Reading a nanobody interface on a RimJ/RimL family acetyltransferase

Target, a RimJ/RimL family protein N-acetyltransferase from Actinomycetes: MPHSVHLTPLDADGIERLLAVAVAEATEWDVMPPVDGPPGWSPTRQDAFRRFYRQHHEVMYEVVADDRTVGMIRLTPSGHDGVVETGMWLGRSARGQGIGSGALRAVLRRAVESKWKTVVADTTPENAPAIAALVGCGAVVSQVGDRVVGTFVL
Starting binder, a nanobody: QVQLQESGGGLVQAGGSLRLSCAASGSDYGFPKMGWYRQAPGKEREFVAGINWRGSTDYADSVKGRFTISRDNAKNTVYLQMNSLKPEDTAVYYCAVSTSWGSSGSLESSLFYQYWGQGTQVTVSS

Here is the predicted structure of the unmutated complex.
Amino acid sequence: MPHSVHLTPLDADGIERLLAVAVAEATEWDVMPPVDGPPGWSPTRQDAFRRFYRQHHEVMYEVVADDRTVGMIRLTPSGHDGVVETGMWLGRSARGQGIGSGALRAVLRRAVESKWKTVVADTTPENAPAIAALVGCGAVVSQVGDRVVGTFVL
Amino acid sequence: QVQLQESGGGLVQAGGSLRLSCAASGSDYGFPKMGWYRQAPGKEREFVAGINWRGSTDYADSVKGRFTISRDNAKNTVYLQMNSLKPEDTAVYYCAVSTSWGSSGSLESSLFYQYWGQGTQVTVSS
């Protein structure tokens, strides 16, 4: 069955929901900048997560699938005129179920509403599911060095 | 507020070595990606080398085996060690950094670097 996927602009309550997902279902270096200390979700690292997401929330959305938060997707200005970068993470239990493609389609609609001209994303050549999601959502893909870059012209 | 300062350029004879440095400041969380590009007269700017915060690297084919990129995360500084220099390495070398966390994005694509230095000249005489 297809999941119901939508995006919610990230706010303080959303950050707490994302943190709970990250602690349960993600590796800290995949979802936040590195912080000194032993691996794992110490109280210090949880506080660093909150600070990072609070400072950057304006470009971030909760990914909500079937009324539960499952991850984050973002639209980060690239520094090139009209170009925005997207990237996401999903908790382990939400992967492989079409939720990523749903989130990508939703963030592309947000990019159109915000008048961006081009969305770019990348993945590795070995990540066939991610490449398929990019192509399935309308990206032109090309290999650049050791990465596959997806470009959406809006 | 991100600021980049390149240094270490200069004149060197073919076969020689230079080490470029680029100190980055103005990000509370450091820089997920740092890299070097170069532009020779009359040519387009091209990728030289990139490194991510975990130390994974990528190099242009033309410099593999001769150049080594490295970074010091405590100083937010990226280095380019250039050995066995050739006249065709003559160019202005630019430092570039990304502030976009949460992505393992391309090291080679310039689209994923938000801030660029002013450049440092490297001249390799025959």

Residues are numbered sequentially along each chain as shown, so the nanobody numbers follow no antibody scheme. Every structure and binding effect described here is a computational inference, not an observation.

The modelled site on the target has three parts. One is a greasy, partly aromatic patch: Pro33, Pro34 and Phe52, with Gln55 and Arg51 close by. The second is a strand region carrying charge: Glu85, Asp122 and Arg147. The third is the edge around Ser78 and His80.

In the starting design, CDR1 Tyr29 packs on the target's Pro33, Phe52 and Gln55 and hydrogen-bonds to Gln55. CDR2 Trp53 packs on the target's Trp29 and Pro34. The long CDR3 does most of the work. Its Trp101 covers Pro33, Pro34 and Phe52, Phe112 packs among Glu85, Val120, Ala121, Asp122 and Val149, and the backbones of Ser106 and Ser110 hydrogen-bond to Asp122 and His80. Each variant below is compared with the template, the best design so far.

1. Should p.Tyr29Leu (CDR1), p.Arg54Ser (CDR2) and p.Glu108Pro (CDR3) be considered a gain-of-binding variant? No, it is predicted to lose binding, and the template stays. Tyr29 packs on the target's Pro33 and Phe52, Arg54 on its Trp29, and Glu108 on Val144 while hydrogen-bonding to the backbone of Gly145. The variant has no reliable modelled pose, so its new contacts can't be read. One plausible reason is that leucine, serine and proline can't replace the lost aromatic ring, long side chain and hydrogen bond.

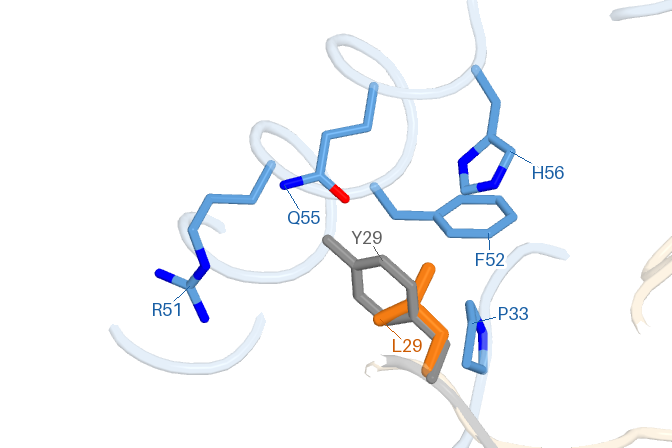
Binder swap p.Tyr29Leu, old side chain gray and new one orange, laid onto the earlier pose beside the target's Pro33, Phe52 and Gln55 in blue. Each close-up shows one of several predicted models, with close polar atoms joined by dashes; the text follows the consensus of the predictions, so the two can differ.

2. Would p.Trp53Arg (CDR2), p.Ser106Thr and p.Tyr113Arg (both CDR3) likely compromise the hold of the binder on the target? Yes, the hold is predicted to weaken, and the template is unchanged. Trp53 packs on the target's Trp29 and Pro34, Ser106 packs on Arg147 and holds Asp122 through its backbone, and Tyr113 only brushes Ser78 and His80. Again the new pose is too uncertain to interpret. Arginine at 53 may suit this patch poorly, since it swaps a large aromatic surface for a charged chain.

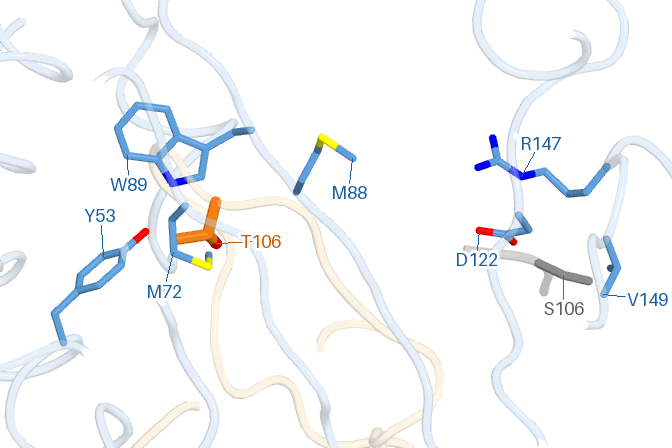
Binder swap p.Ser106Thr, laid onto the earlier pose near the target's Asp122 and Arg147.

3. Weaker or stronger: the binder with p.Tyr29Phe (CDR1), p.Gly105Asp and p.Ser110Tyr (both CDR3)? Stronger, by a large predicted margin, so all three swaps enter the template. Phe29 gives up the hydrogen bond to the target's Gln55 but still packs on Pro33 and Phe52, and now on Arg51. Asp105 makes a backbone hydrogen bond to Asp122, where glycine had only slight contact. Tyr110 keeps the backbone hydrogen bond to His80 and adds packing on it, which probably helps because tyrosine offers far more surface than serine. The three shares can't be separated.

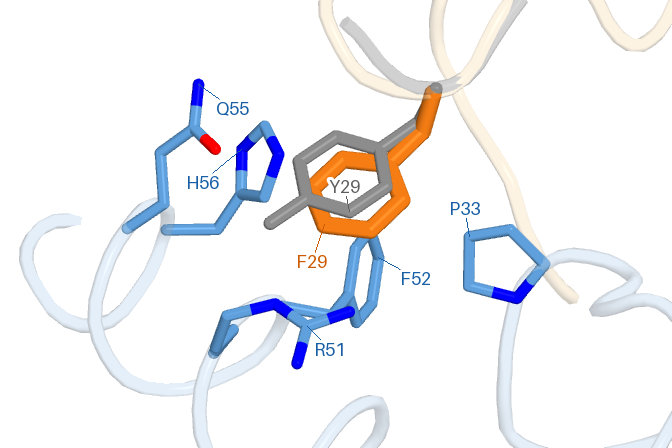
Binder swap p.Tyr29Phe beside the target's Pro33, Arg51, Phe52 and Gln55.

4. If you have time, could you check for me whether p.Asp28Thr (CDR1), p.Trp101Met and p.Ser106Glu (both CDR3) gives the target a stronger partner than the template? No, a much weaker one by prediction, and the template stands. Asp28 hydrogen-bonds to the target's Gln55, Trp101 covers Pro33, Pro34 and Phe52, and Ser106 sits against Asp122 and Arg147. No trustworthy pose shows what replaces these contacts. Glutamate at 106 may be repelled by Asp122, which carries the same charge.

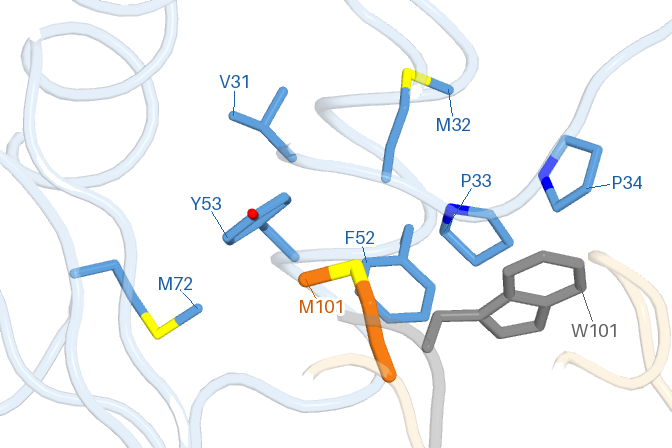
Binder swap p.Trp101Met near the target's Pro33, Pro34 and Phe52.

5. What happens to binding in the p.Trp101Phe, p.Asp105Thr and p.Ser109Ala variant, all in CDR3? It likely goes down, and far down, so nothing is carried forward. In the template, Trp101 packs on the target's two prolines and Phe52, Asp105 hydrogen-bonds to Asp122 through its backbone, and Ser109 grazes Val144 and Val149. The variant's pose is unresolved. Phenylalanine is still aromatic but smaller than tryptophan, so it may cover less of the patch.

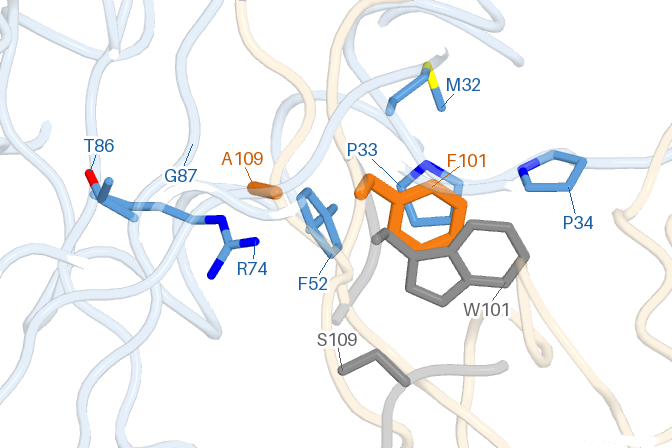
Binder swaps p.Trp101Phe and p.Ser109Ala, with the target's Pro33, Pro34 and Phe52 drawn.

6. Should p.Trp101Phe, p.Ser103Thr and p.Ser106Pro, again all in CDR3, be considered a gain-of-binding variant? No, it is predicted to lose much of its binding, and the template remains. This time the pose can be read, and it has shifted. Phe101 keeps the target's Pro33 and Phe52 but drops Pro34, while its backbone reaches Arg74. Thr103 hydrogen-bonds to the backbone of Met88. Pro106 leaves Asp122 and Arg147 for Met88 and Ala130, and Tyr113 loses its backbone hydrogen bond to His80. Proline's rigidity may have helped to move the loop.

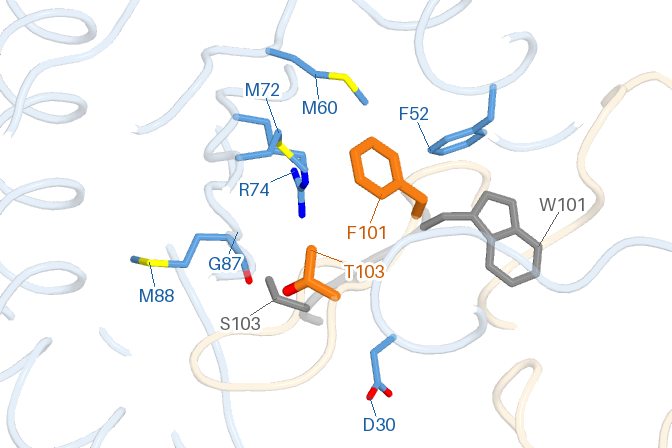
Binder swaps p.Trp101Phe and p.Ser103Thr near the target's Phe52, Arg74 and Met88.

7. Would p.Phe29Asp (CDR1), p.Asp105Gly and p.Leu111Tyr (both CDR3) likely compromise the hold? Yes, severely, according to the model, and the template is kept. Asp29 retains packing only on the target's Phe52 and gains a hydrogen bond to His56, losing Pro33 and Arg51. Gly105 keeps the backbone hydrogen bond to Asp122. Tyr111 packs on Val83 and Val120, where leucine touched little. The likeliest culprit on chemistry is a charged side chain on a greasy patch, though the swaps came together.

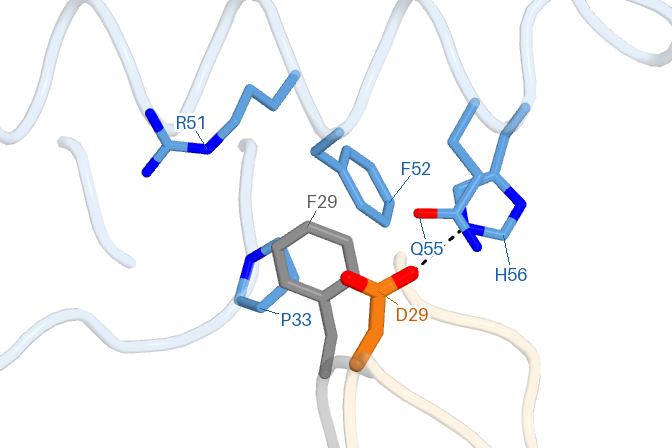
Binder swap p.Phe29Asp beside the target's Pro33, Phe52 and His56.

8. Weaker or stronger: the binder with p.Ser106Asn, p.Ser109Ala and p.Tyr110Phe in CDR3? Weaker, by prediction, and the template holds its place. Yet Asn106 keeps the serine's contacts with the target's Asp122 and Arg147 and adds a hydrogen bond to the backbone of Val144. Ala109 still only skims Val144 and Val149, and Phe110 keeps both its packing on His80 and its backbone hydrogen bond there. Ser104 and Leu111 even gain packing. The contacts don't explain this loss.

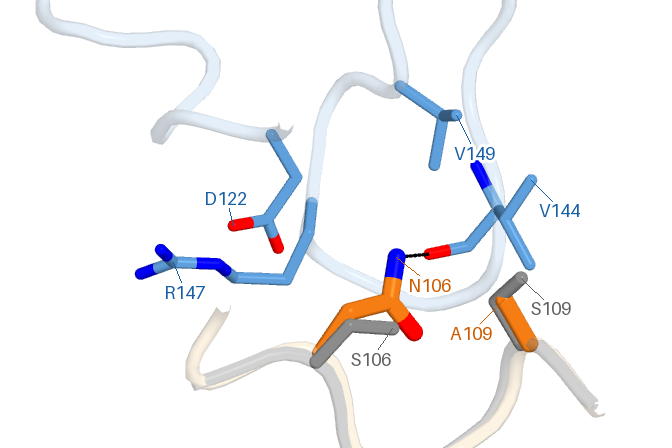
Binder swaps p.Ser106Asn and p.Ser109Ala near the target's Asp122, Val144 and Arg147.

9. Could you also check whether p.Asp105Glu, p.Ser109Met and p.Tyr113Phe, all in CDR3, gives the target a stronger partner than the template? No, the model expects a much weaker one, so the template doesn't change. Asp105 and Tyr113 hold the target's Asp122 and His80 through their backbones, and Ser109 lies lightly against Val144 and Val149. The new pose is too unsure to show which contacts survive. Methionine is much bulkier than serine, so crowding at 109 is possible.

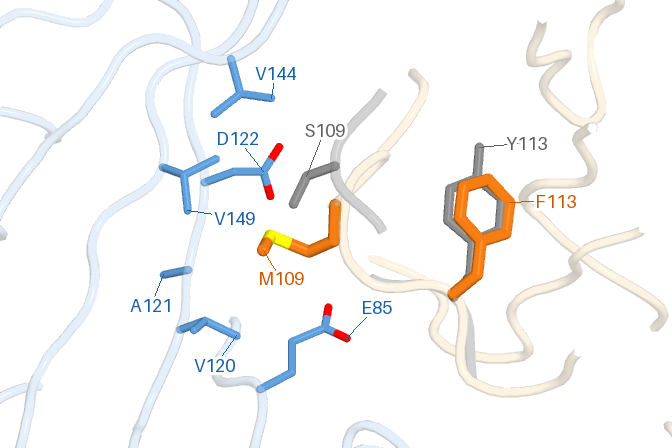
Binder swaps p.Ser109Met and p.Tyr113Phe, laid onto the earlier pose near the target's Val144 and Val149.

10. What happens to binding in the p.Ser103Asp, p.Asp105Met and p.Tyr110Ser variant, once more in CDR3? It is predicted to go down, and the template stays. Asp103 finds no stable partner on the target. Met105 loses the backbone hydrogen bond to Asp122 and merely grazes it and Arg147. Ser110 keeps its backbone hydrogen bond to His80 but not the packing, and Tyr113 loses its own bond there, though Leu111 now packs on His80. The smaller side chain at 110 probably costs contact surface.

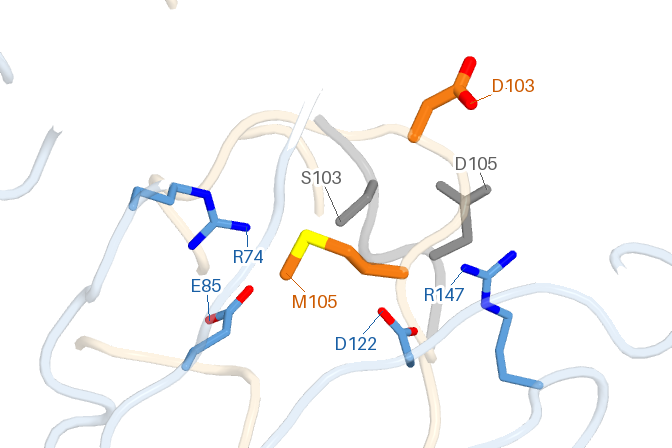
Binder swaps p.Ser103Asp and p.Asp105Met, with the old binder laid onto the new pose, near the target's Asp122 and Arg147.

11. Should p.Asp28Ala (CDR1), p.Ser100Trp and p.Gln114Leu (both CDR3) be considered a gain-of-binding variant? No, a large loss of binding is predicted, and the template is retained. Asp28 hydrogen-bonds to the target's Gln55, Ser100 to Glu85, and Gln114 to Glu85 while packing on Ser78. The model settles on no dependable pose for the variant. Alanine and leucine have nonpolar side chains that can't make such hydrogen bonds, which may account for part of the loss.

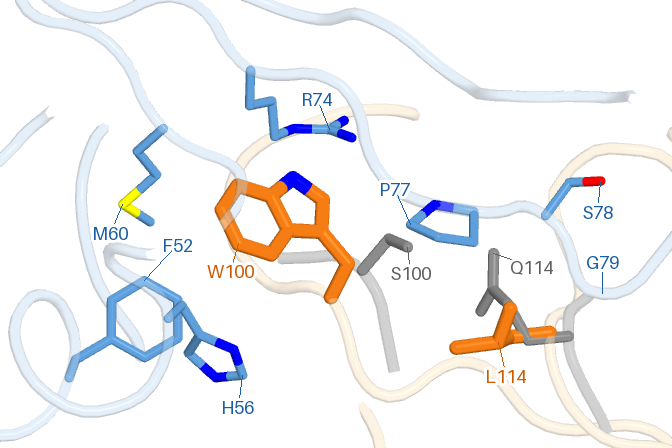
Binder swaps p.Ser100Trp and p.Gln114Leu near the target's Arg74, Pro77 and Ser78.

12. Would p.Trp53Leu (CDR2), p.Asp105Trp and p.Ser106Asp (both CDR3) likely compromise the hold? Yes, heavily, by prediction, leaving the template as it was. Trp53 packs on the target's Pro34, Asp105 holds Asp122 by its backbone, and Ser106 does the same while packing on Asp122 and Arg147. What follows the swaps is unclear, as the pose is unreliable. An acid at 106 again risks repulsion from Asp122.

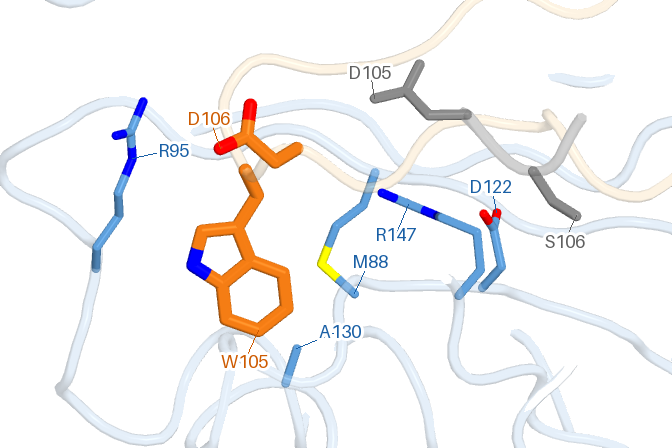
Binder swaps p.Asp105Trp and p.Ser106Asp, laid onto the earlier pose near the target's Asp122 and Arg147.

13. Weaker or stronger: the binder with p.Trp101Phe, p.Ser104Tyr and p.Asp105Gln in CDR3? Weaker, in the model's view, so the template carries on. Phe101 packs on the target's Met32, Pro33, Pro34 and Phe52, with a backbone hydrogen bond to Arg74. Tyr104 trades serine's hydrogen bond to Asp122 for packing on Asp122 and Thr123 and a backbone bond to Arg147. Gln105 keeps its backbone bond to Asp122 and adds one to Glu85. Tyr113 loses its bond to His80, while Leu111 gains packing there. The contacts gained outnumber those lost, so they don't explain the result.

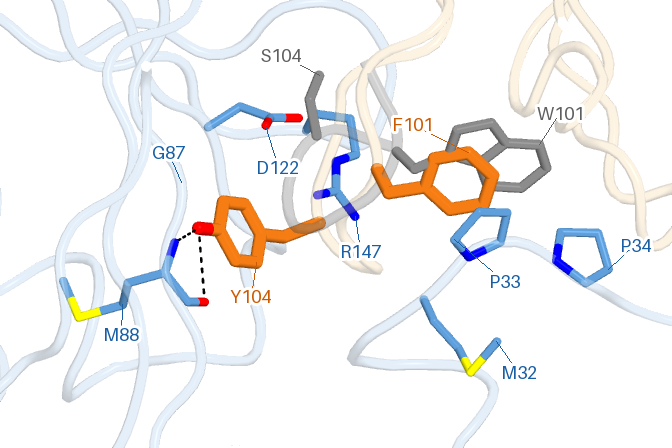
Binder swaps p.Trp101Phe and p.Ser104Tyr near the target's Pro33, Phe52 and Asp122.

14. If there's time for another check, does p.Asp28Glu and p.Phe29Trp (both CDR1) with p.Glu108Arg (CDR3) give the target a stronger partner than the template? Yes, a stronger one is predicted, and all three swaps are carried forward. Glu28 keeps the hydrogen bond to the target's Gln55 and adds a salt bridge with Arg51, an attraction of opposite charges that may well help. The binder's Trp29 adds packing on Ala48 and a hydrogen bond to Gln55. Arg108 still packs on Val144 and Gly145 but loses the hydrogen bond to the backbone of Gly145. No swap was tested alone.

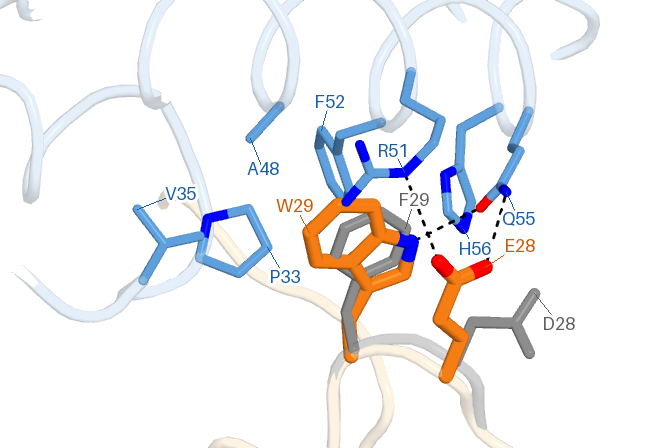
Binder swaps p.Asp28Glu and p.Phe29Trp beside the target's Ala48, Arg51, Phe52 and Gln55.

15. What happens to binding in the p.Trp29Phe (CDR1), p.Ser106Val and p.Tyr113Trp (both CDR3) variant? It likely goes up, by a large margin, and the template takes all three. Phe29 returns to packing on the target's Pro33, Arg51 and Phe52, without Ala48 or the Gln55 hydrogen bond. Val106 gives up its backbone bond to Asp122 and its packing on Arg147 but packs on Asp122. Trp113 keeps its backbone bond to His80. Nearby, Ser100 gains a hydrogen bond to Arg74, Ser103 loses one there, and Gln114 exchanges Glu85 for the backbone of Pro77. These mixed changes don't clearly explain the size of the gain.

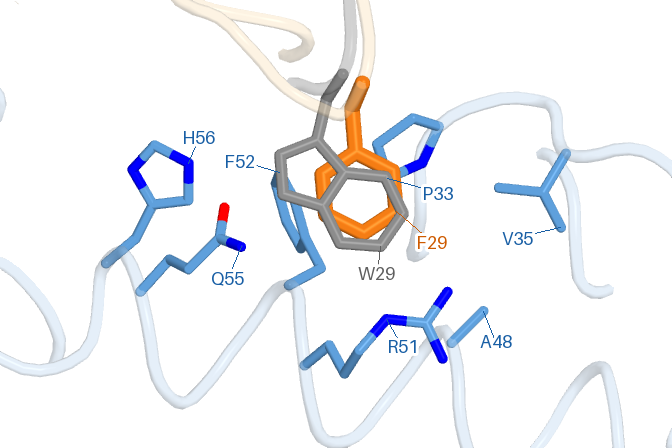
Binder swap p.Trp29Phe beside the target's Pro33, Ala48, Phe52 and Gln55.

The last variant is the overall best, with a confidently modelled interface and a large predicted gain over the start. It carries Glu28, Phe29, Asp105, Val106, Arg108, Tyr110 and Trp113.

Final binder: QVQLQESGGGLVQAGGSLRLSCAASGSEFGFPKMGWYRQAPGKEREFVAGINWRGSTDYADSVKGRFTISRDNAKNTVYLQMNSLKPEDTAVYYCAVSTSWGSSDVLRSYLFWQYWGQGTQVTVSS

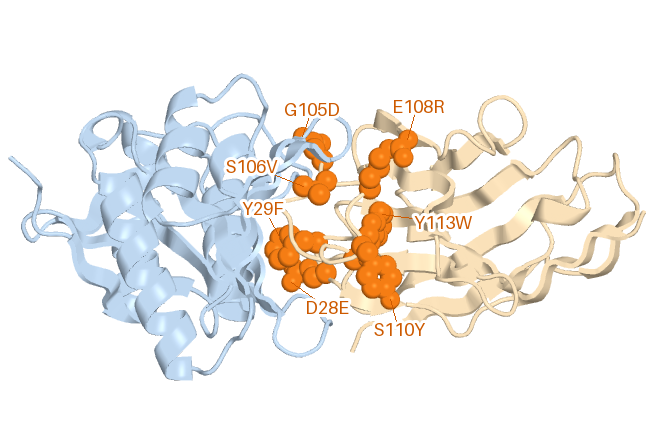
The whole final complex, target pale blue and binder pale orange, with the side chains that differ from the start shown as orange spheres.

What does this target want from a binder? The predictions favor an aromatic residue at 29, against the target's Pro33 and Phe52. Phenylalanine appears in both large gains, while leucine and aspartate appear only in losses. Next to it, an acid at 28 can reach Gln55, and glutamate also pairs with Arg51; threonine and alanine there came with losses.

In CDR3, Trp101 is best left alone: methionine and phenylalanine never came with a gain, though always alongside other swaps. Aspartate at 105 looks favorable, and in the final model it forms a salt bridge with Arg147. All six replacements tried there came with losses, even glutamate. At 106, avoid acids beside Asp122; small, nonpolar valine is the only replacement that came with a gain. Tyrosine at 110 offers packing on His80, and tryptophan at 113 accompanied a gain where arginine and phenylalanine did not.

Keep Trp53 over Pro34, since arginine and leucine both fared worse, and keep the polar Ser100 and Gln114, whose joint replacement did badly. Arginine at 108 came with a gain but makes no notable contact in the final model, so its value is uncertain. Because every variant combined three swaps, these are leanings for each position, not proofs.